Researcher: This site asks a binder to cover a greasy leucine-phenylalanine-proline loop while accommodating arginines and aspartates, whose charges are costly to bury without partners. It belongs to a NUDIX domain-containing protein from Kitasatospora purpeofusca.

The target sequence is: MMDTLLANPPRRRSDHFALVRNAEGAVLAVATTYQNGLVLPGGSAEANELPHFAARRHVETVTGLALPLHRVAAIDYTDAQLFPERLTLVFDGGTATPDEEAMVELHLPPDDIKLLHWVGPRDIPILMHPDHARLVEQAINALDRQATLPLLLRGVPTS

The starting design, a 65-residue minibinder, is: STEEEREKAERIGDEIHDLLLDMPDPSYYKVEDKVSEKSLADYNPEKVSLEDLEWVLKLVKEAAQ

In silico complex, binder last:
């Protein structure tokens, strides 16, 4: 029994996103054909893929940017309900240079991406998918105002 | 009976999870948004009606094809 349990650990999904801002503080977001509202570039990992490599792969495919993504800006846990438990990492993508903004503008995204948009801070709660809006606001707060990174539960800091 | 209904709900919930765990991102996120539109995403499978659970299972199965 113990060997069987160790051979079949609990499964969960993981998501890996990047927070990329421009000099005006706007956030790079993606309109997909399959989600309501704008989302951060990112997605799930392949088997045995390093978390930041998963983020890099999705970001490069969608935006054309090749970013290092070495620092985590948010860690979010979603407990199992109708959907399986999920661990979400948001990586610090830094501030895009004017050349990087131009690269994004010229990039031809995959067919299931409608457009890329730089979302101003006031527009985050209006234009972004609600789950992503909470992640972005927490990630920005952690990077700009916090000494340490809070654990989030469904987008809300633990207390 | 309430016990049989609870056991069936648990089996449906497990099947939903198994299918979602292997689902590609576009289909997964699409299902997630559709279920959220019905305000079902936060419900424990044991607390959601069997009719709602069967609807979600059908949606997930269609997305998994």

How do they meet?

Modeller: All structures and binding effects here are computed estimates that still need experimental testing. Binder His17 and Leu20, in helix 1, lie against target Phe83 and Pro84, while Tyr28, Val31, Glu32 and Val35, in helix 2, gather around that same phenylalanine. Binder Asp22, Asp25, Glu32 and Asp42 form salt bridges with target Arg11, Arg13, Arg86 and Arg154, respectively. Each design is made from, and compared with, the best so far: the incumbent.

Researcher: What happens with proline 26 to isoleucine and leucine 53 to phenylalanine?

Modeller: Predicted binding is weaker, so neither is kept. In helix 2, Ile26 still meets target Tyr34 and adds Asp112, while Phe53 in helix 3 presses more fully against target Leu82. Target Arg13 loses its hydrogen bonds to the binder backbone at Leu20 and Met23, but gains one to binder Tyr29. These contacts leave the responsible mutation unclear.

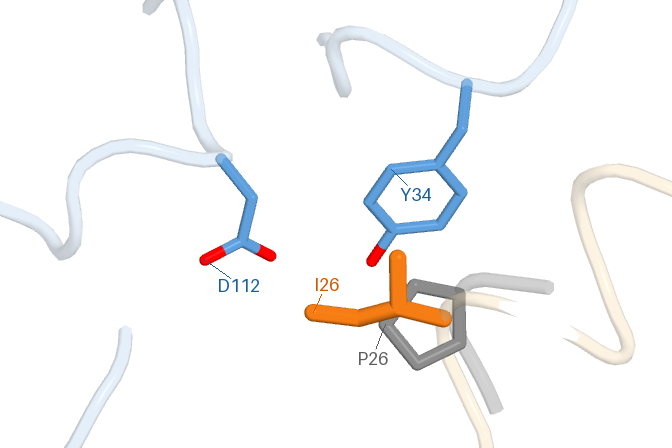
Proline 26 to isoleucine, with the old side chain gray, the new one orange, and target Tyr34 and Asp112 blue. The close-ups each come from a single predicted structure, whose polar contacts are dashed; the text goes by what most predictions agree on, which may be fewer bonds.

Researcher: And isoleucine 16 to valine with aspartate 22 to glutamate, both in helix 1?

Modeller: Predicted binding is about the same, and the incumbent stays. Either residue at 16 only grazes target Leu82. Glu22 keeps the negative charge but loses the salt bridge to target Arg11, suggesting that bridge is dispensable. The backbone bonds to target Arg13 disappear again, so their loss alone probably doesn't explain the previous result.

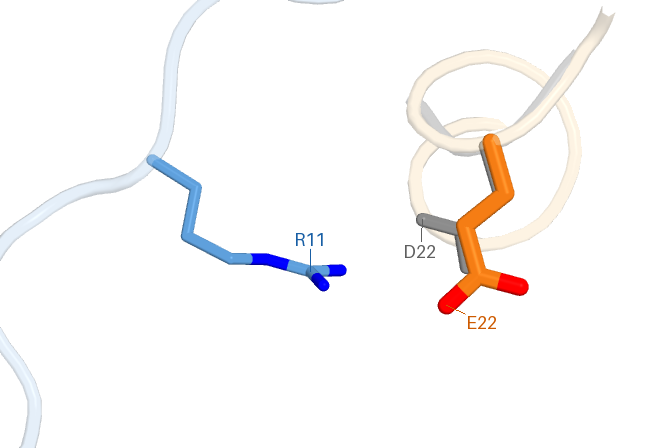
Aspartate 22 to glutamate, beside target Arg11.

Researcher: What about aspartate 22 to asparagine and aspartate 25 to tyrosine?

Modeller: This is expected to be a comparable binder, and it isn't adopted. Neutral Asn22 gives up the bridge to target Arg11. In helix 2, Tyr25 trades polar bonds with target Arg13 and Ser44 for packing against target Asp15, Phe17, Tyr34 and Gly43. That packing, plus relief of repulsion from Asp15, may offset the losses.

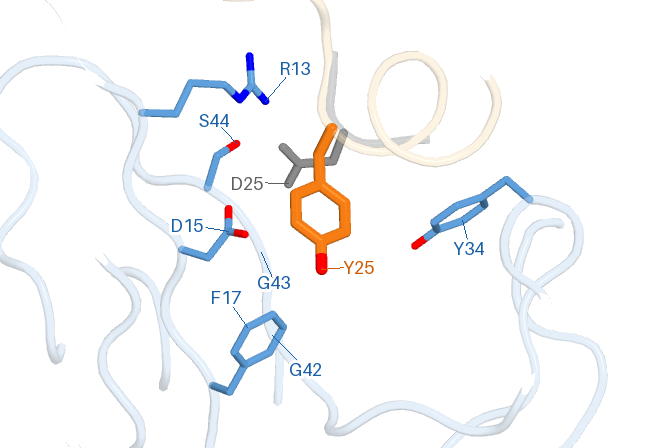
Aspartate 25 to tyrosine, among target Arg13, Asp15, Phe17, Tyr34 and Ser44.

Researcher: How do leucine 20 to tyrosine and tyrosine 28 to glutamine fare?

Modeller: They are predicted to destabilize the complex greatly and are dropped. The binder cannot be placed reliably, so its new contacts are unknown. Both original residues lie against target Phe83. A bulkier group at 20 and a polar amide at 28 could each spoil that hydrophobic fit.

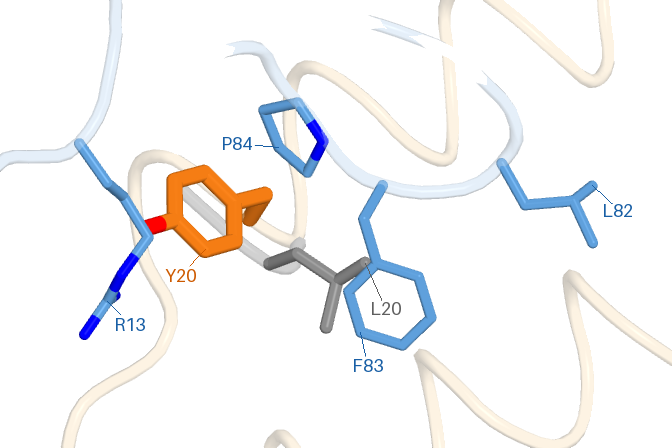
Leucine 20 to tyrosine, overlaid on the earlier pose with target Arg13, Leu82, Phe83 and Pro84.

Researcher: In the loop after helix 2, what of tyrosine 43 to serine and asparagine 44 to histidine?

Modeller: Predicted binding hardly changes, leaving the incumbent in place. Ser43 loses the backbone hydrogen bond to target Leu82, and His44 rests against target Gln81 instead of bonding to it through the backbone. Neither original side chain appears essential.

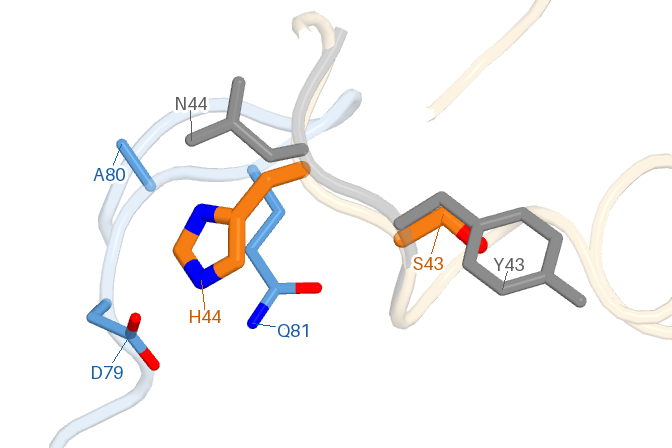
Tyrosine 43 to serine and asparagine 44 to histidine, with target Asp79, Ala80 and Gln81.

Researcher: What follows from tyrosine 28 to lysine with glutamate 32 to glycine?

Modeller: This is expected to be a far weaker binder, and it is set aside. No dependable arrangement emerges. Lysine would put positive charge where the ring meets target Arg13 and Phe83. Glycine removes a side chain touching target Phe83 and Arg86, and generally makes helices less stable. Either could contribute.

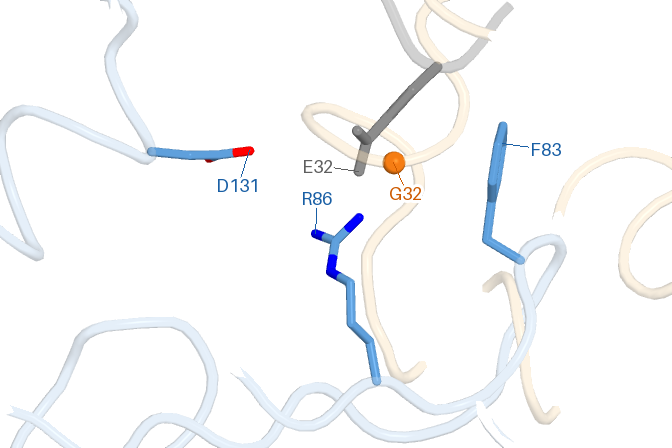
Glutamate 32 to glycine, overlaid on the earlier pose with target Phe83, Arg86 and Asp131.

Researcher: Suppose leucine 20 to tyrosine comes with aspartate 22 to leucine?

Modeller: The pair is predicted to diminish binding sharply, so the incumbent holds. Tyr20 still covers target Phe83 and Pro84, but binder Tyr28 leaves Phe83, and Leu22 finds no lasting partner. Since other designs tolerate losing the bridge to target Arg11, suspicion falls on Tyr20 crowding the hydrophobic cluster, although no design isolates it.

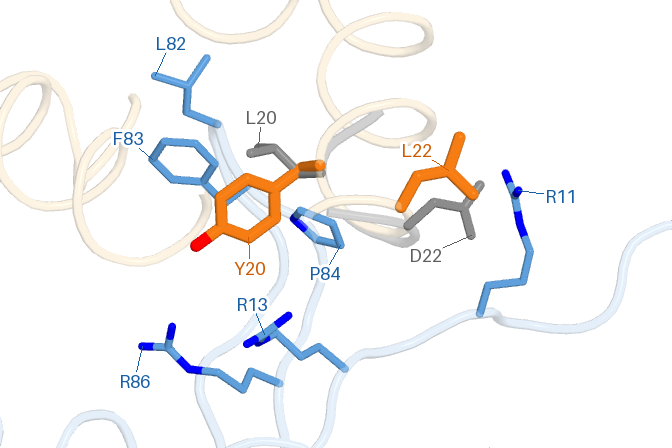
Leucine 20 to tyrosine and aspartate 22 to leucine, with target Arg11, Arg13, Phe83 and Pro84.

Researcher: How about aspartate 33 to histidine and valine 35 to threonine, in helix 2?

Modeller: Predicted binding is much weaker, with no trustworthy placement, and both are discarded. In the incumbent, Asp33 hydrogen-bonds to target His129 and the backbone of target Asn36, while Val35 touches target Phe83. Histidine may not reproduce those bonds, and threonine would bring a hydroxyl into a greasy contact.

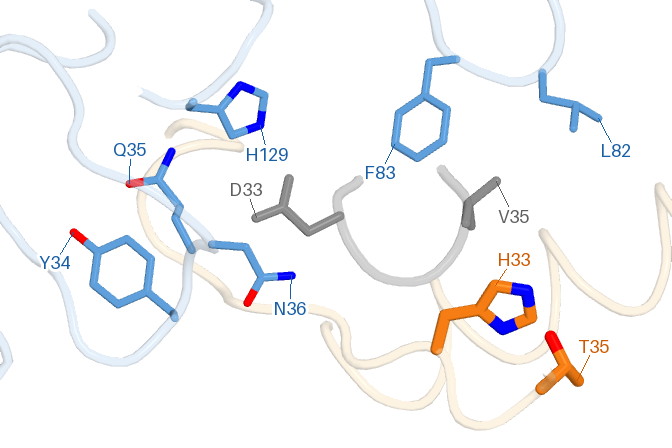
Aspartate 33 to histidine and valine 35 to threonine, overlaid on the earlier pose with target Asn36, Phe83 and His129.

Researcher: And proline 26 to glutamine with proline 45 to lysine?

Modeller: They are predicted to leave binding essentially unchanged, and neither is retained. Gln26 keeps target Tyr34 and reaches Asp112, while Lys45, in the loop, largely lets go of target Gln81. Binder Asp33 exchanges its bond to target His129 for more contact with Gln35 and Asn36. The gains and losses may cancel.

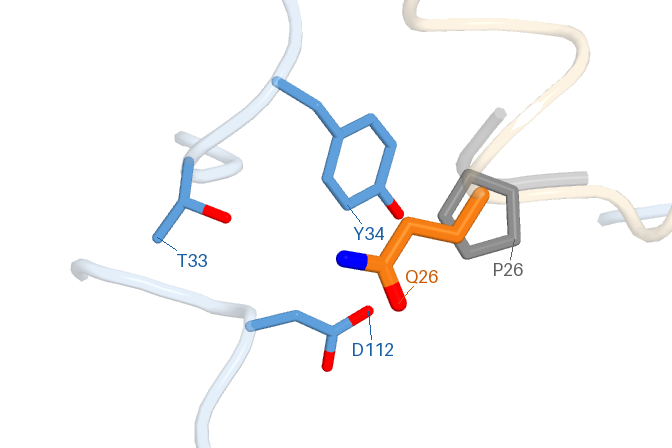
Proline 26 to glutamine, with target Thr33, Tyr34 and Asp112.

Researcher: What do glutamate 32 to lysine and aspartate 33 to glutamate do?

Modeller: Predicted binding stays level, so the incumbent remains. Glu32 pairs with target Arg86 but sits near target Asp131. Lys32 swaps the attraction and repulsion while still touching target Phe83, so neither charge seems ideal. The longer Glu33 still hydrogen-bonds to target Asn36 and His129.

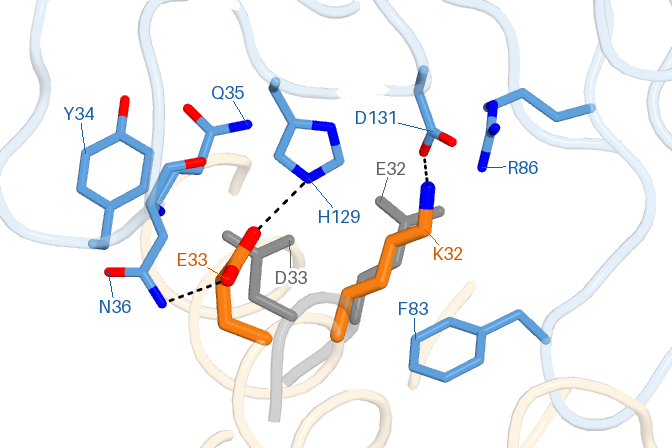
Glutamate 32 to lysine and aspartate 33 to glutamate, with target Asn36, Phe83, Arg86, His129 and Asp131.

Researcher: What about tyrosine 28 to phenylalanine and tyrosine 43 to arginine?

Modeller: They are predicted to stabilize the complex, and this design becomes the incumbent. Phe28 keeps target Arg13 and Phe83 and adds packing against Arg86. Arg43 preserves the backbone bond to target Leu82. Without its hydroxyl, the ring at 28 may settle better among the target's aromatic and flat guanidinium groups, but credit belongs to the pair.

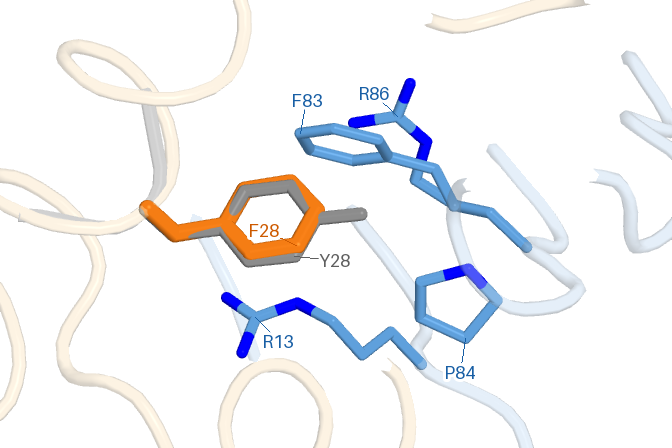
Tyrosine 28 to phenylalanine, among target Arg13, Phe83, Pro84 and Arg86.

Researcher: On that background, how do proline 26 to arginine and valine 31 to glutamine fare?

Modeller: The result is expected to be a weaker binder and isn't kept. Arg26 adds a salt bridge to target Asp112, and Gln31, like the valine, only brushes target Phe83. Packing is lost between binder Ala41 and target Phe83, and between binder Asp42 and target Arg154. Polar glutamine may unsettle this region enough to outweigh the new bridge.

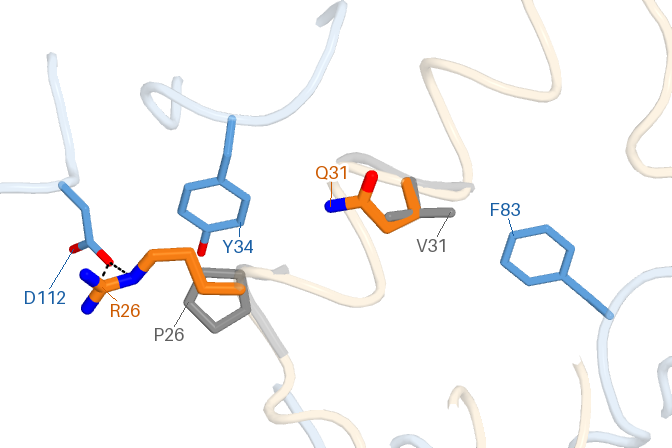
Proline 26 to arginine and valine 31 to glutamine, with target Tyr34, Phe83 and Asp112.

Researcher: And histidine 17 to aspartate with aspartate 25 to asparagine?

Modeller: These are predicted to diminish binding, so the incumbent stands. Asp17 loses histidine's hydrogen bonds to the target backbone at Gln81 and Leu82, along with its Phe83 contact. Asn25 hydrogen-bonds to target Arg13 and Asp15 but forfeits the salt bridge and the bonds to target Ser44. Since position 25 tolerates tyrosine, losing His17 seems the likelier cause.

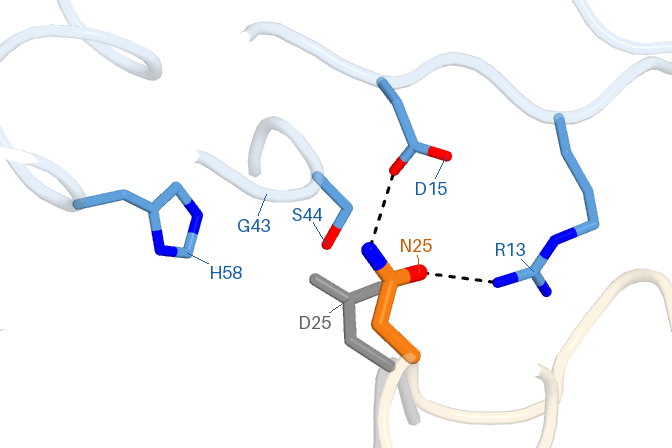
Aspartate 25 to asparagine, with target Arg13, Asp15 and Ser44.

Researcher: What of histidine 17 to phenylalanine and alanine 41 to glutamate?

Modeller: Predicted binding is weaker, and both are left behind. The binder's new ring touches target Pro84 but cannot make histidine's hydrogen bonds. In the loop, Glu41 keeps target Phe83 and bridges to Arg86, yet approaches the like-charged Asp131. This again suggests that His17's polar ring matters, though Glu41 may share the cost.

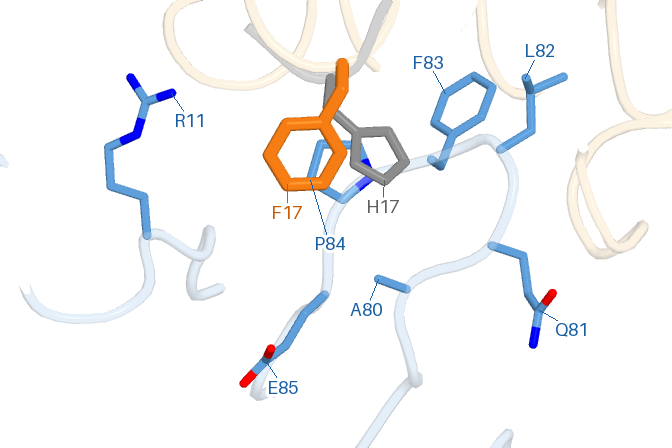
Histidine 17 to phenylalanine, beside target Gln81, Leu82, Phe83 and Pro84.

Researcher: What happens with glutamate 32 to valine and aspartate 33 to glutamate?

Modeller: They are predicted to destabilize the complex severely and are rejected. The binder sits differently: Val32 meets target His117 and Leu127 instead of Phe83, and Glu33 has no consistent partner. Glu33 is tolerated alongside Lys32 on the earlier background, so valine, short, branched and less suited to helices, is the stronger suspect.

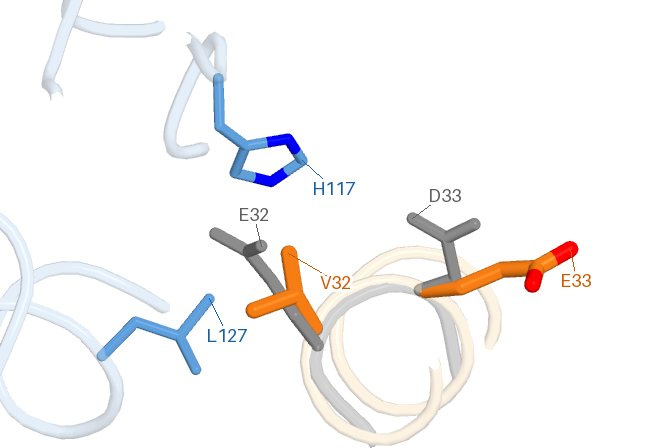
Glutamate 32 to valine and aspartate 33 to glutamate, with the old binder overlaid on the new pose beside target His117 and Leu127.

Researcher: How about phenylalanine 28 to histidine and arginine 43 to glutamate?

Modeller: This is expected to be a weaker binder, so Phe28 and Arg43 stay. His28 retains target Arg13 but loses Phe83 and Arg86, and Glu43 loses the backbone bond to target Leu82. The Ser43 design sheds that bond without evident cost, which points toward the smaller, more polar ring at 28 without clearing glutamate's charge.

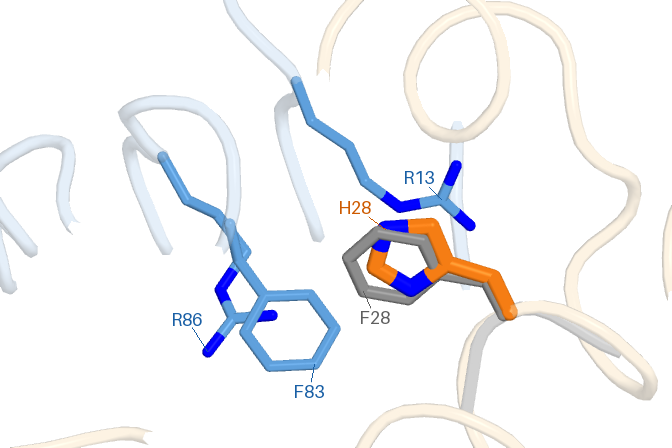
Phenylalanine 28 to histidine, with target Arg13, Phe83 and Arg86.

Researcher: And proline 26 to arginine with glutamate 32 to histidine?

Modeller: The pair is predicted to boost binding and is carried into a new incumbent. Arg26 keeps target Tyr34 and bridges to Asp112. His32 stays against target Phe83, giving up both the Arg86 bridge and the Asp131 repulsion. Binder Ala41 also gains a backbone bond to target Phe83. A largely neutral ring may suit a spot between opposite charges, though its contribution can't be separated from Arg26's.

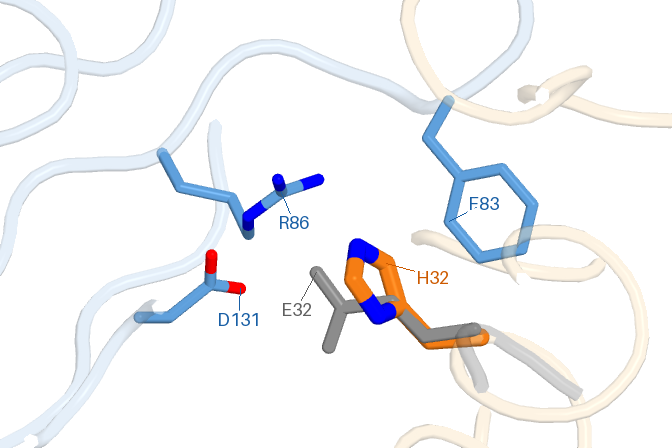
Glutamate 32 to histidine, with target Phe83, Arg86 and Asp131.

Researcher: What do isoleucine 12 to leucine and valine 31 to glutamine do?

Modeller: Predicted binding is far weaker, with no reliable bound structure, and the incumbent stays. Ile12, in helix 1, has no persistent target contact, and Val31 only skims target Phe83, so the interface doesn't explain this. Both Gln31 designs lose ground, perhaps because the binder's own packing suffers.

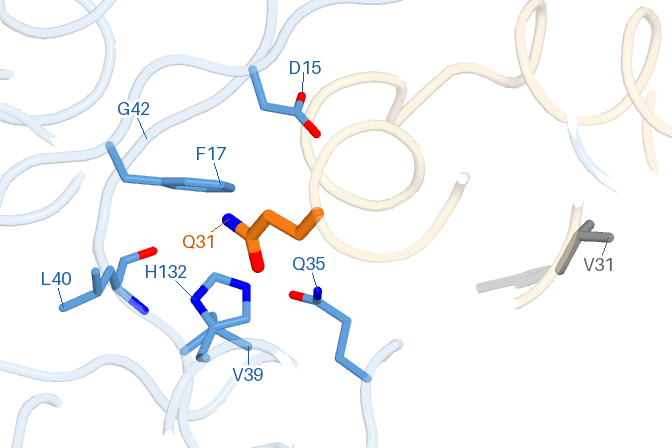
Valine 31 to glutamine, overlaid on the earlier pose with target residues including Asp15, Phe17 and Gln35.

Researcher: Which design comes out best overall?

Modeller: It carries proline 26 to arginine, tyrosine 28 to phenylalanine, glutamate 32 to histidine and tyrosine 43 to arginine. Predicted binding is stronger than at the start, and the interface is modelled with confidence.

Its sequence is: STEEEREKAERIGDEIHDLLLDMPDRSFYKVHDKVSEKSLADRNPEKVSLEDLEWVLKLVKEAAQ

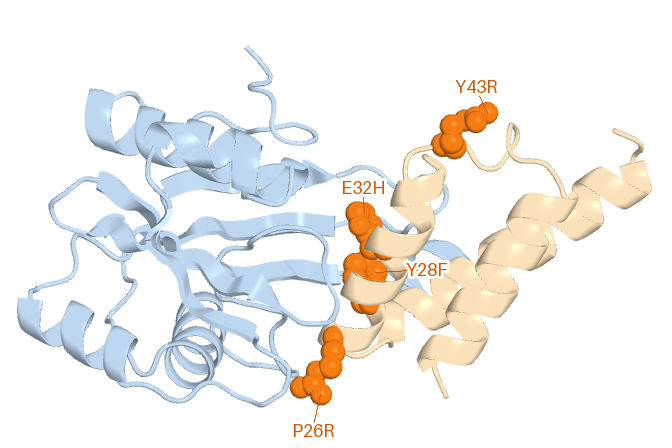
The whole final complex, with the target pale blue, the binder pale orange, and side chains that differ from the start as orange spheres.

Researcher: What does this target want from a binder?

Modeller: The predictions favor a snug enclosure of target Phe83 and Pro84. On the binder, that means leucine at 20, phenylalanine at 28, valines at 31 and 35, and a histidine at 17 that also bonds to the target backbone. They favor histidine at 32, between opposing target charges, together with arginine at 26 facing target Asp112, and an acid at 33 for target Asn36 and His129. Binder positions 22, 25 and 43 to 45 appear more forgiving.

They disfavor designs with tyrosine at 20, glutamine, lysine or histidine at 28, glutamine at 31, glycine or valine at 32, or aspartate or phenylalanine at 17. Because the mutations come in pairs, these individual preferences are inferences. An added salt bridge does not ensure stronger predicted binding, and preserving the fit around the target's hydrophobic loop looks like the first priority.